# Mutating a nanobody against archaeal Alba

The target is the archaeal DNA/RNA-binding protein Alba.

Target sequence: MSAQPSSIYIGKKPLLNYVLAAMINFNSGVDTVILKARGNMIGKAVDVARMVIERMLNTVKIEDIKIDSEFIEQEGGGKRRVSTIEITLKHELA

Starting nanobody, numbered sequentially along the chain: QVQLVETGGGLVQPGGSLRLSCTASGFSSYLPLGTWYRQAPGKQRELVAVILALFGYTNYTDSVRGRFTISRDNTKNMVYLQMNSLKPEDTAVYYCNVFGTGSWGQGTQVTVSS

Backbone model:
């Protein structure tokens, strides 16, 4: 019965698609949304977070930022390490 | 408290059009998100269309894309749903919702039949 955080994986769709996804989650009653991105999508995740807070809901705050890495398979074999980010957005209840 | 009033429903033949209106009162003039849902008999309520205040960015469920258009009027706290090329499967009670509401209005009935 507890609210569960929702995760949004940032990819190649337009920036506003992810802003919309975050807003739909908050509108449904979820108070925590986690933006997840890796590699060249990390900057986009930051832009989504900023836009939600600055342009949509100023009662949302960044609760946590986790920076890490993971291995992914390369074409032709082998692995490479890519950076990851998880940005936790929290909507303060009225 | 926030109050939502849906209007504009009715009975139409397949291929017809309807324009639904949602009036929201009892909150600030800024509506960051406007949504339309529908619920057919015996089915769960489903999201149909959504609009962000930011640049009027919209999205739709696949079954209505290209036929329905959501829009808003900030000066009147109104959210609209233009429904064209209506099909029998669009028959449902339509509900609007705006950010911060925990409850639903009575909705407006749309019936599409020959």
């Amino acid at each position: 019965m507890s609210a569960q955080p929702s995760s949004i994986y940032i990819g190649k769709k337009p920036l506003l698609n992810y802003v919309l996804a975050a807003m739909i989650n908050f509108n449904s009653g979820v108070d925590t949304v986690i933006l997840k991105a890796r590699g060249n999508m990390i900057g986009k995740a930051v832009d989504v977070a900023r836009m939600v807070i600055e342009r949509m809901l100023n009662t949302v705050k960044i609760e946590d930022i986790k920076i890490d890495s993971e291995f992914i398979e390369q074409e032709g074999g082998g692995k490479r390490r890519v950076s990851t980010i998880e940005i936790t957005l929290k909507h303060e209840l009225a | 408290q926030v109050q939502l009033v849906e209007t504009g429903g009715g009975l139409v033949q397949p291929g017809g059009s309807l324009r639904l209106s949602c009036t929201a009162s009892g909150f600030s003039s800024y509506l960051p998100l406007g949504t339309w849902y529908r619920q057919a008999p015996g089915k769960q309520r489903e999201l149909v269309a959504v609009i962000l205040a930011l640049f009027g960015y919209t999205n739709y469920t696949d079954s209505v894309r290209g036929r329905f258009t959501i829009s808003r009027d900030n000066t009147k706290n109104m959210v609209y749903l233009q429904m064209n090329s209506l099909k029998p499967e669009d028959t449902a009670v339509y509900y609007c919702n705006v950010f911060g509401t925990g409850s639903w209005g009575q909705g407006t009935q749309v019936t599409v039949s020959s």

All structures and binding effects described here come from prediction, not measurement.

## The CDR loops and the target's helices

The first mutant is Y57N+T101S. The binder's Y57, in CDR2, lies against the target's helical L16, N17 and L20, while T101 in CDR3 makes no lasting contact. What the pair produces is weaker predicted binding than the starting design. The mutant cannot be placed reliably on the target, but a polar asparagine is plausibly a poor partner for two leucines.

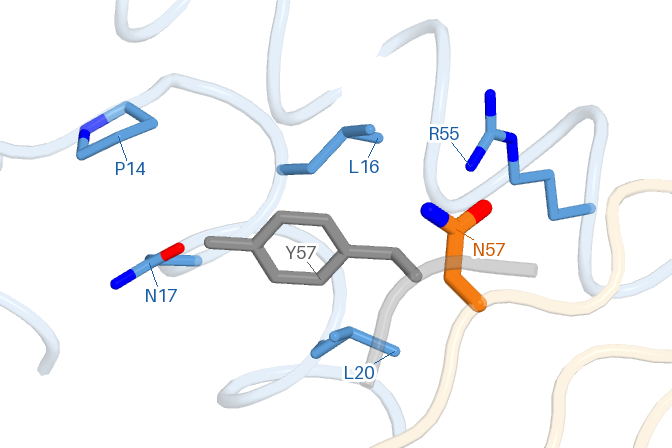
Y57N near the target's L16, N17 and L20, with the old side chain gray, the new one orange and target residues blue. Here and below, any dashes link polar atoms that lie close in one sampled model; a bond that most other predictions lack is treated as absent in the text.

V50L+Y57F+F99H changes Y57 along with V50, which touches the target's L20 and I24, and CDR3's F99, which meets the target's M23, F26, N27, L57 and H91. Carrying these mutations, the nanobody is predicted to be a weaker binder than the start. Its placement is uncertain. Histidine may be too polar for the largely hydrophobic site around F99, though any of the three changes could be responsible.

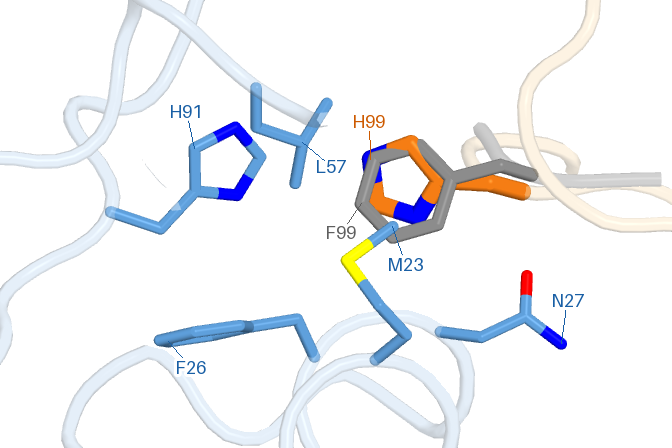
F99H, laid onto the earlier design's pose, among the target's M23, F26, N27, L57 and H91.

In CDR1, Y30 hydrogen-bonds to the backbone of the target's R55, and T35 grazes the target's N27. With Y30N+T35W, modelled binding deteriorates versus the start. No dependable binding geometry emerges; a bulky tryptophan may simply lack room at position 35.

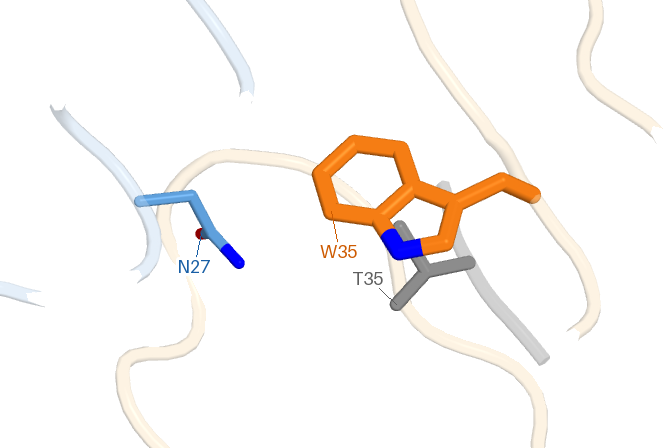
T35W beside the target's N27.

Next the binder is changed by P32Y+L52N+G100N. P32 rests on the target's M23, L52 on its L20, M23 and M56, and G100 only brushes its N27. What follows for predicted binding is impairment, with no clear docking position. Asparagine at 52 would put a polar amide against three greasy side chains, and losing the proline could also reshape CDR1.

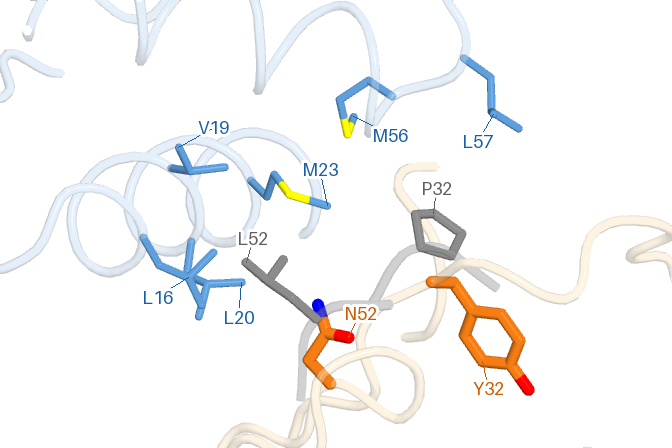
L52N and P32Y near the target's L20, M23 and M56.

Y57V+G100R shrinks the tyrosine over the target's L16, N17 and L20 and gives a long side chain to the position that brushes its N27. Following these mutations, the binder is expected to bind more tightly, and it becomes the best design so far.

V57 keeps contact with the target's two leucines. R100 forms a salt bridge with the target's D31, hydrogen-bonds to its H91 and the backbone of its F26, and lies against its F26, N27, G29 and H91. The backbone of R100 also hydrogen-bonds to the target's N27. Arginine combines reach, positive charge and several hydrogen-bond donors, so it is the likelier source of the gain, although the two mutations are not separated.

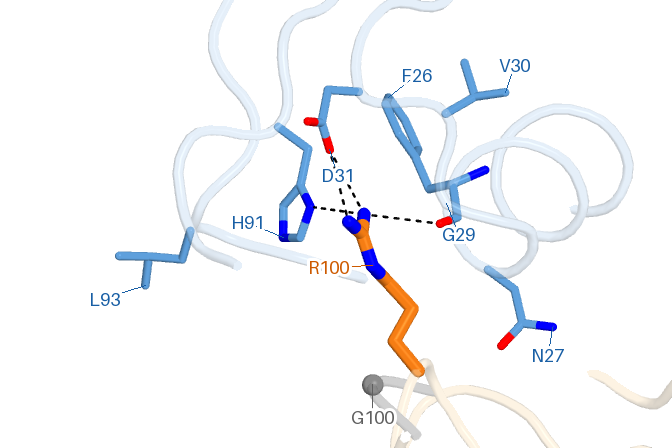
G100R with the target's F26, N27, G29, D31 and H91.

## CDR2 and CDR3 contacts

L52W+V98L enlarges L52, seated on the target's L20, M23 and M56, and V98, which just reaches its N27. In this mutant, computed binding is greatly diminished relative to the best design so far. The complex is too uncertain to read contacts from, but tryptophan may overfill a space that leucine fits.

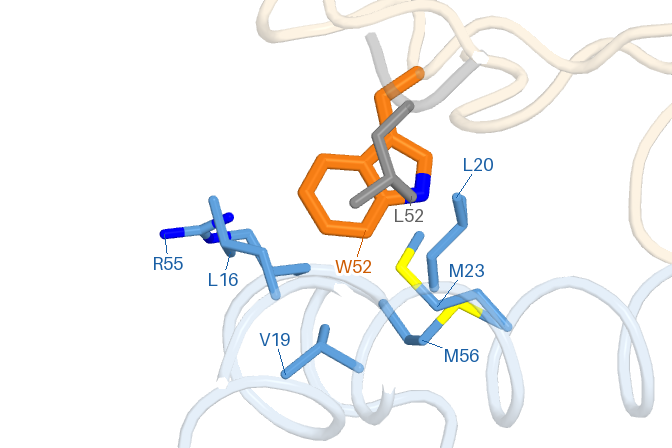
L52W near the target's L20, M23 and M56.

L52M+N59G+F99V alters the hydrophobic contacts of L52 and F99, plus N59, which skims the target's L20. What it produces is much weaker predicted binding, without a trustworthy placement. Methionine and valine are both nonpolar, which suggests that shape and size matter as well: valine cannot span the surface that a phenyl ring covers.

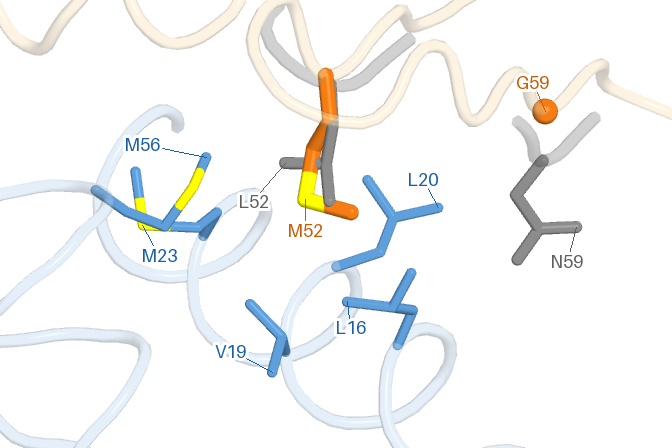
L52M and N59G near the target's L20, M23 and M56.

V57N+N59Y+R100Y replaces the valine on the target's L16 and L20, the lightly engaged N59, and the arginine paired with the target's D31. Carrying them, the nanobody is probably a far weaker binder than the best design so far, by prediction. Where it would sit is unclear. Tyrosine cannot make the salt bridge, and asparagine again brings polarity to a leucine surface.

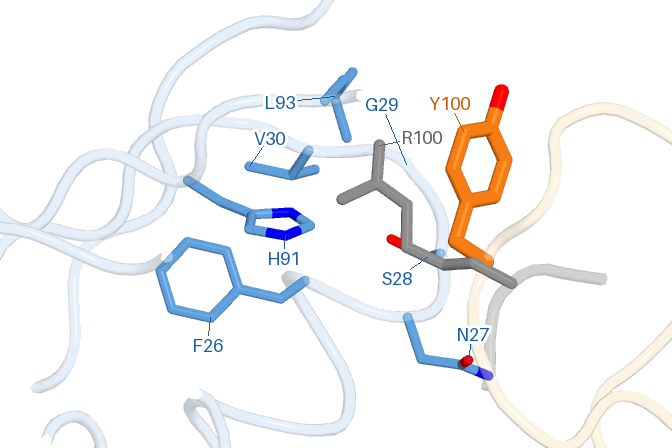
R100Y near the target's F26, N27, G29 and H91.

## CDR1 and the rim near the target's R55

In the best design so far, Y30 only grazes the target's R55 and M56, and its CDR1 neighbor L31 has no persistent contact. With Y30H+L31Y, predicted binding improves, and both mutations are carried forward.

Neither new side chain holds on to the target. Elsewhere, the binder's P32 gains contact with the target's M56, and R100 adds a hydrogen bond to the backbone of the target's V30. The benefit may therefore be indirect, through a small adjustment in how the loops sit.

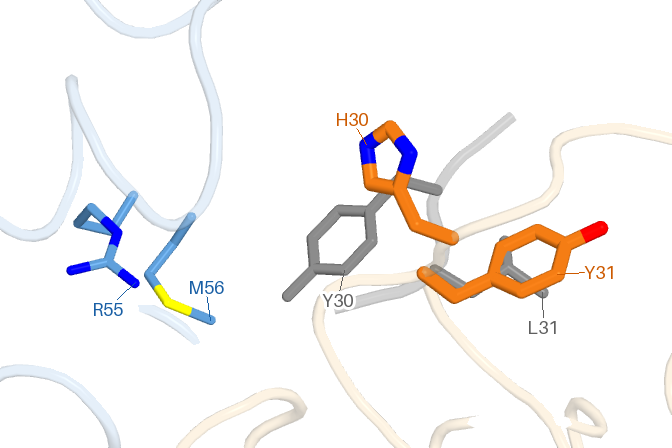
Y30H and L31Y with the target's R55 and M56.

The binder is then changed by H30S+L54E. H30 makes no regular contact, and CDR2's L54 lightly touches the target's R55. What follows for modelled binding is impairment. E54 forms a salt bridge with that arginine, but the binder's L52 loses the target's M56. An ion pair at the rim, competing with water, may be worth less than the hydrophobic contact lost.

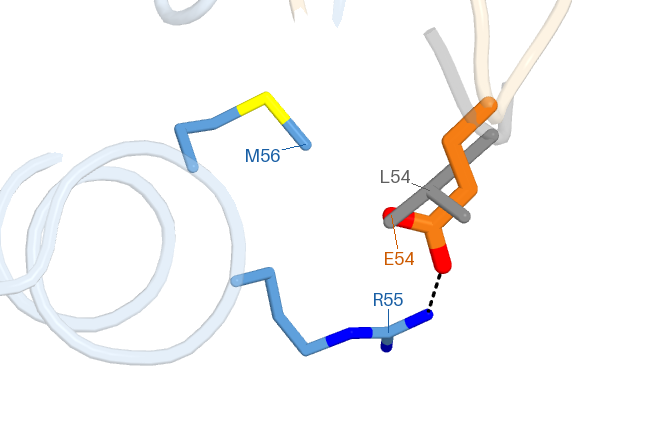
L54E beside the target's R55 and M56.

G34V+L54E combines the same replacement of L54 with a change at G34, a CDR1 residue with no stable target contact. Following it, the binder is expected to bind less tightly than the best design so far. The salt bridge to the target's R55 appears again and V34 finds no partner, while R100 loses its bond to the backbone of the target's V30. Two setbacks with different companions suggest that glutamate at 54 does not pay, despite the complementary charge.

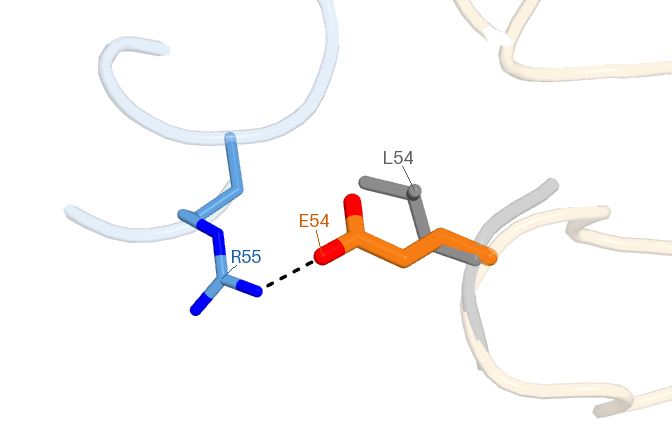
L54E facing the target's R55.

## The central leucine and neighboring loop positions

L52E+R100K replaces the leucine on the target's L20, M23 and M56 and the arginine bonded to its F26, V30, D31 and H91. In this mutant, predicted binding is sharply diminished, and no reliable arrangement is found. Burying a carboxylate among hydrophobic residues is probably costly. Lysine keeps the positive charge but lacks arginine's flat, multiply bonding head, so either mutation could contribute.

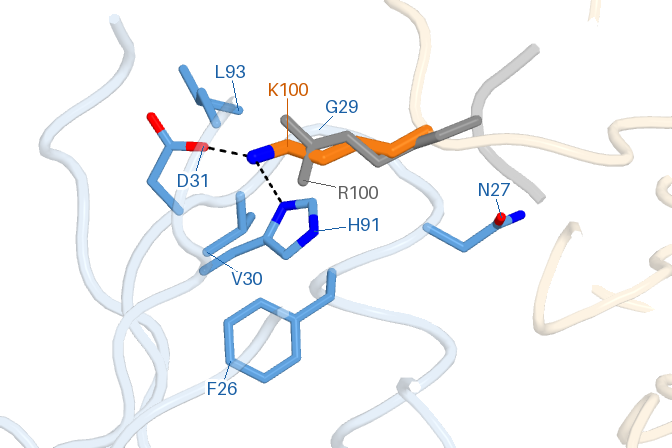
R100K near the target's F26, V30, D31 and H91.

S28L+A53T+T101N changes one residue in each CDR. A53 brushes the target's M56, while S28 and T101 have no consistent contact. What the trio produces is tighter predicted binding, making this the best design so far.

None of the new side chains engages the target steadily. The binder's L54 gains contact with the target's M56, and R100 stops resting against the target's F26 while keeping its hydrogen bonds. These small shifts do not clearly explain the gain.

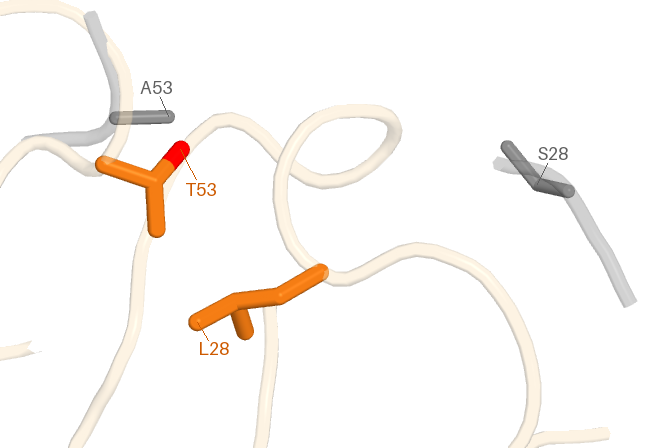
A53T and S28L, with no target residue close enough to be drawn.

## The hydrophobic patch around the target's L20 and M23

T58M+N59H changes two CDR2 residues that each skim the target's L20. Carrying them, the nanobody is predicted to be a weaker binder than the best design so far. M58 remains marginal, and H59 settles against the target's L20 and I24. However, the binder's V50 loses the target's L20 and P32 loses its M56, so the new contact seems to come at the expense of existing ones.

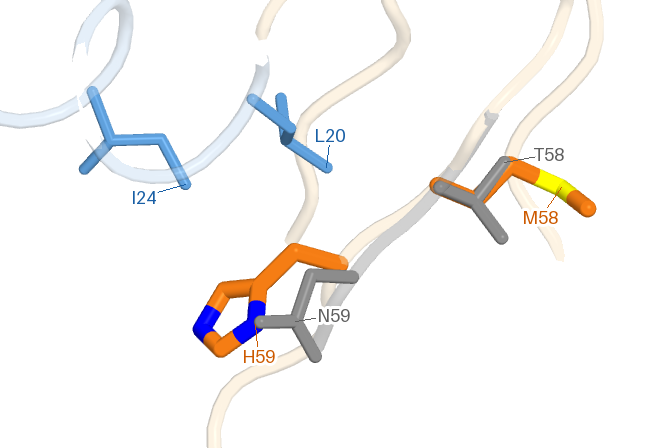
N59H and T58M beside the target's L20 and I24.

The binder's L33 lies against the target's M23 and N27, and L52 now touches its L20 and M23. With L33F+L52A, computed binding deteriorates greatly.

The binder shifts on the target. F33 retains the old partners, but A52 reaches only the target's M56. The binder's P32 loses the target's M23 and M56, and V50 loses its L20. New contacts, from framework L47 to the target's L20 and I24 and from V57 to its R55, do not compensate. Enlarging one side chain while shrinking another plausibly tips the binder out of a close fit.

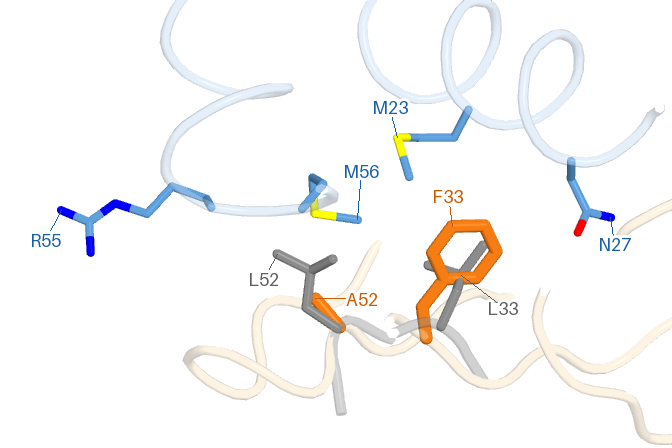
L33F and L52A near the target's M23, N27, R55 and M56, with the old binder laid onto the new pose.

The binder is next changed by L33M+V57I, at the leucine on the target's M23 and N27 and the valine that now touches only its L16. What follows for predicted binding is severe impairment. Yet both positions gain partners on the target: M33 adds I24, and I57 adds N17 and L20. The contacts do not explain this result, and they show that touching more residues need not mean fitting better.

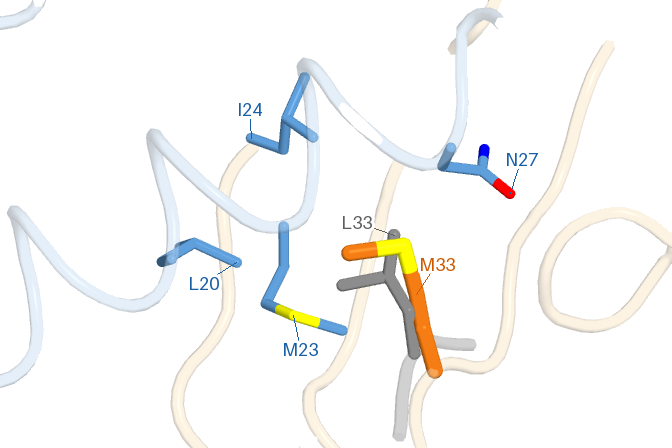
L33M among the target's L20, M23, I24 and N27.

## CDR3 and the target's F26 and N27

L33V+F99L+R100V trims three residues that all touch the target's N27. L33 and F99 also cover its M23, and R100 bridges to its D31. Following these mutations, the binder is expected to bind far less tightly than the best design so far.

V33 keeps only the target's M23. L99 gains a backbone hydrogen bond to the target's N27 but loses its M23 and H91, and V100 holds nothing steadily. Shorter side chains apparently give up both hydrophobic coverage and the polar network.

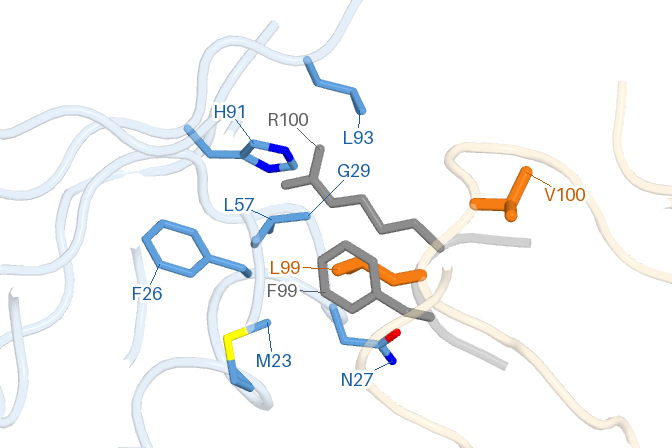
F99L and R100V near the target's M23, F26, N27 and H91.

L52P+F99W replaces the leucine on the target's L20 and M23 and the phenylalanine on its M23, F26, N27, L57 and H91. In this mutant, modelled binding is strongly diminished.

P52 retains only the target's L20. W99 keeps the target's F26 and N27 and reaches M56, but gives up M23, L57 and H91. The binder's F55 moves from the target's M56 onto its V19, L20 and M23, while P32 loses the target's M23 and L54 its M56. Proline may distort CDR2, and the larger ring seems unable to sit where phenylalanine does.

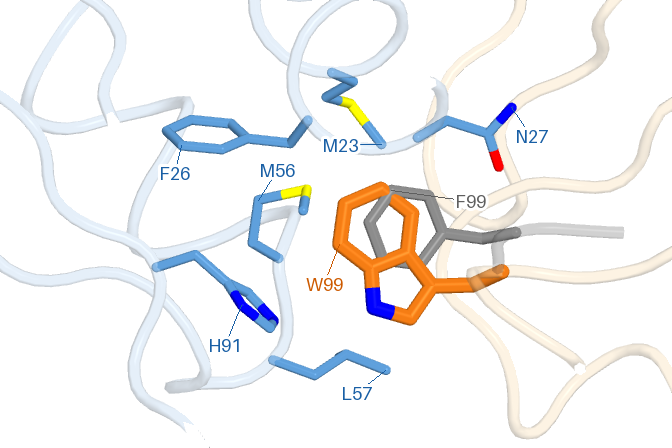
F99W with the target's M23, F26, N27, M56, L57 and H91.

## The resulting interface

The best design overall carries S28L+Y30H+L31Y+A53T+Y57V+G100R+T101N. It is predicted to bind far better than the start, with a confidently modelled interface.

Final sequence: QVQLVETGGGLVQPGGSLRLSCTASGFLSHYPLGTWYRQAPGKQRELVAVILTLFGVTNYTDSVRGRFTISRDNTKNMVYLQMNSLKPEDTAVYYCNVFRNGSWGQGTQVTVSS

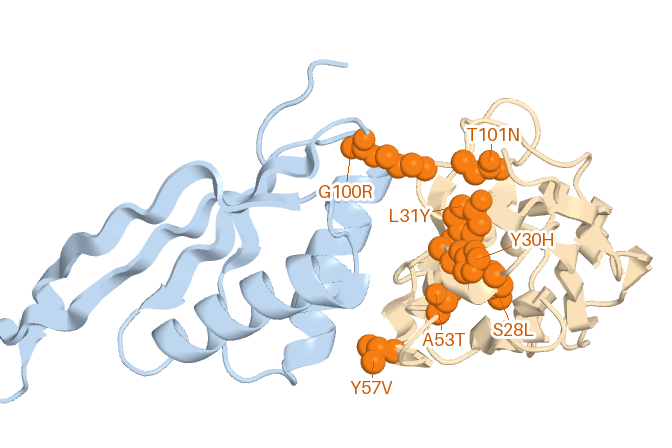
The final complex, with the target pale blue, the binder pale orange and side chains that differ from the start as orange spheres.

The predictions favor closely fitted nonpolar side chains over the target's helical L16, L20, M23, I24 and M56. The binder supplies P32, L33, V50, L52, L54, F55 and a compact V57, with F55 also reaching the target's M51 and R55. Leucine at 52 and 33 and phenylalanine at 99 look especially worth keeping: every mutant replacing one fares worse, although each carries other mutations too.

Beside this patch, the predictions favor arginine at binder position 100, pairing with the target's D31 and hydrogen-bonding to its H91 and the backbone of its F26 and V30. The binder's framework Y37 adds a hydrogen bond to the target's N27. Binder positions with little or no contact, such as 28, 30, 31, 53 and 101, offer room for adjustment.

The predictions disfavor polar or charged groups in the hydrophobic patch, resizing its central side chains, glutamate at binder position 54, and new rim contacts that displace established ones.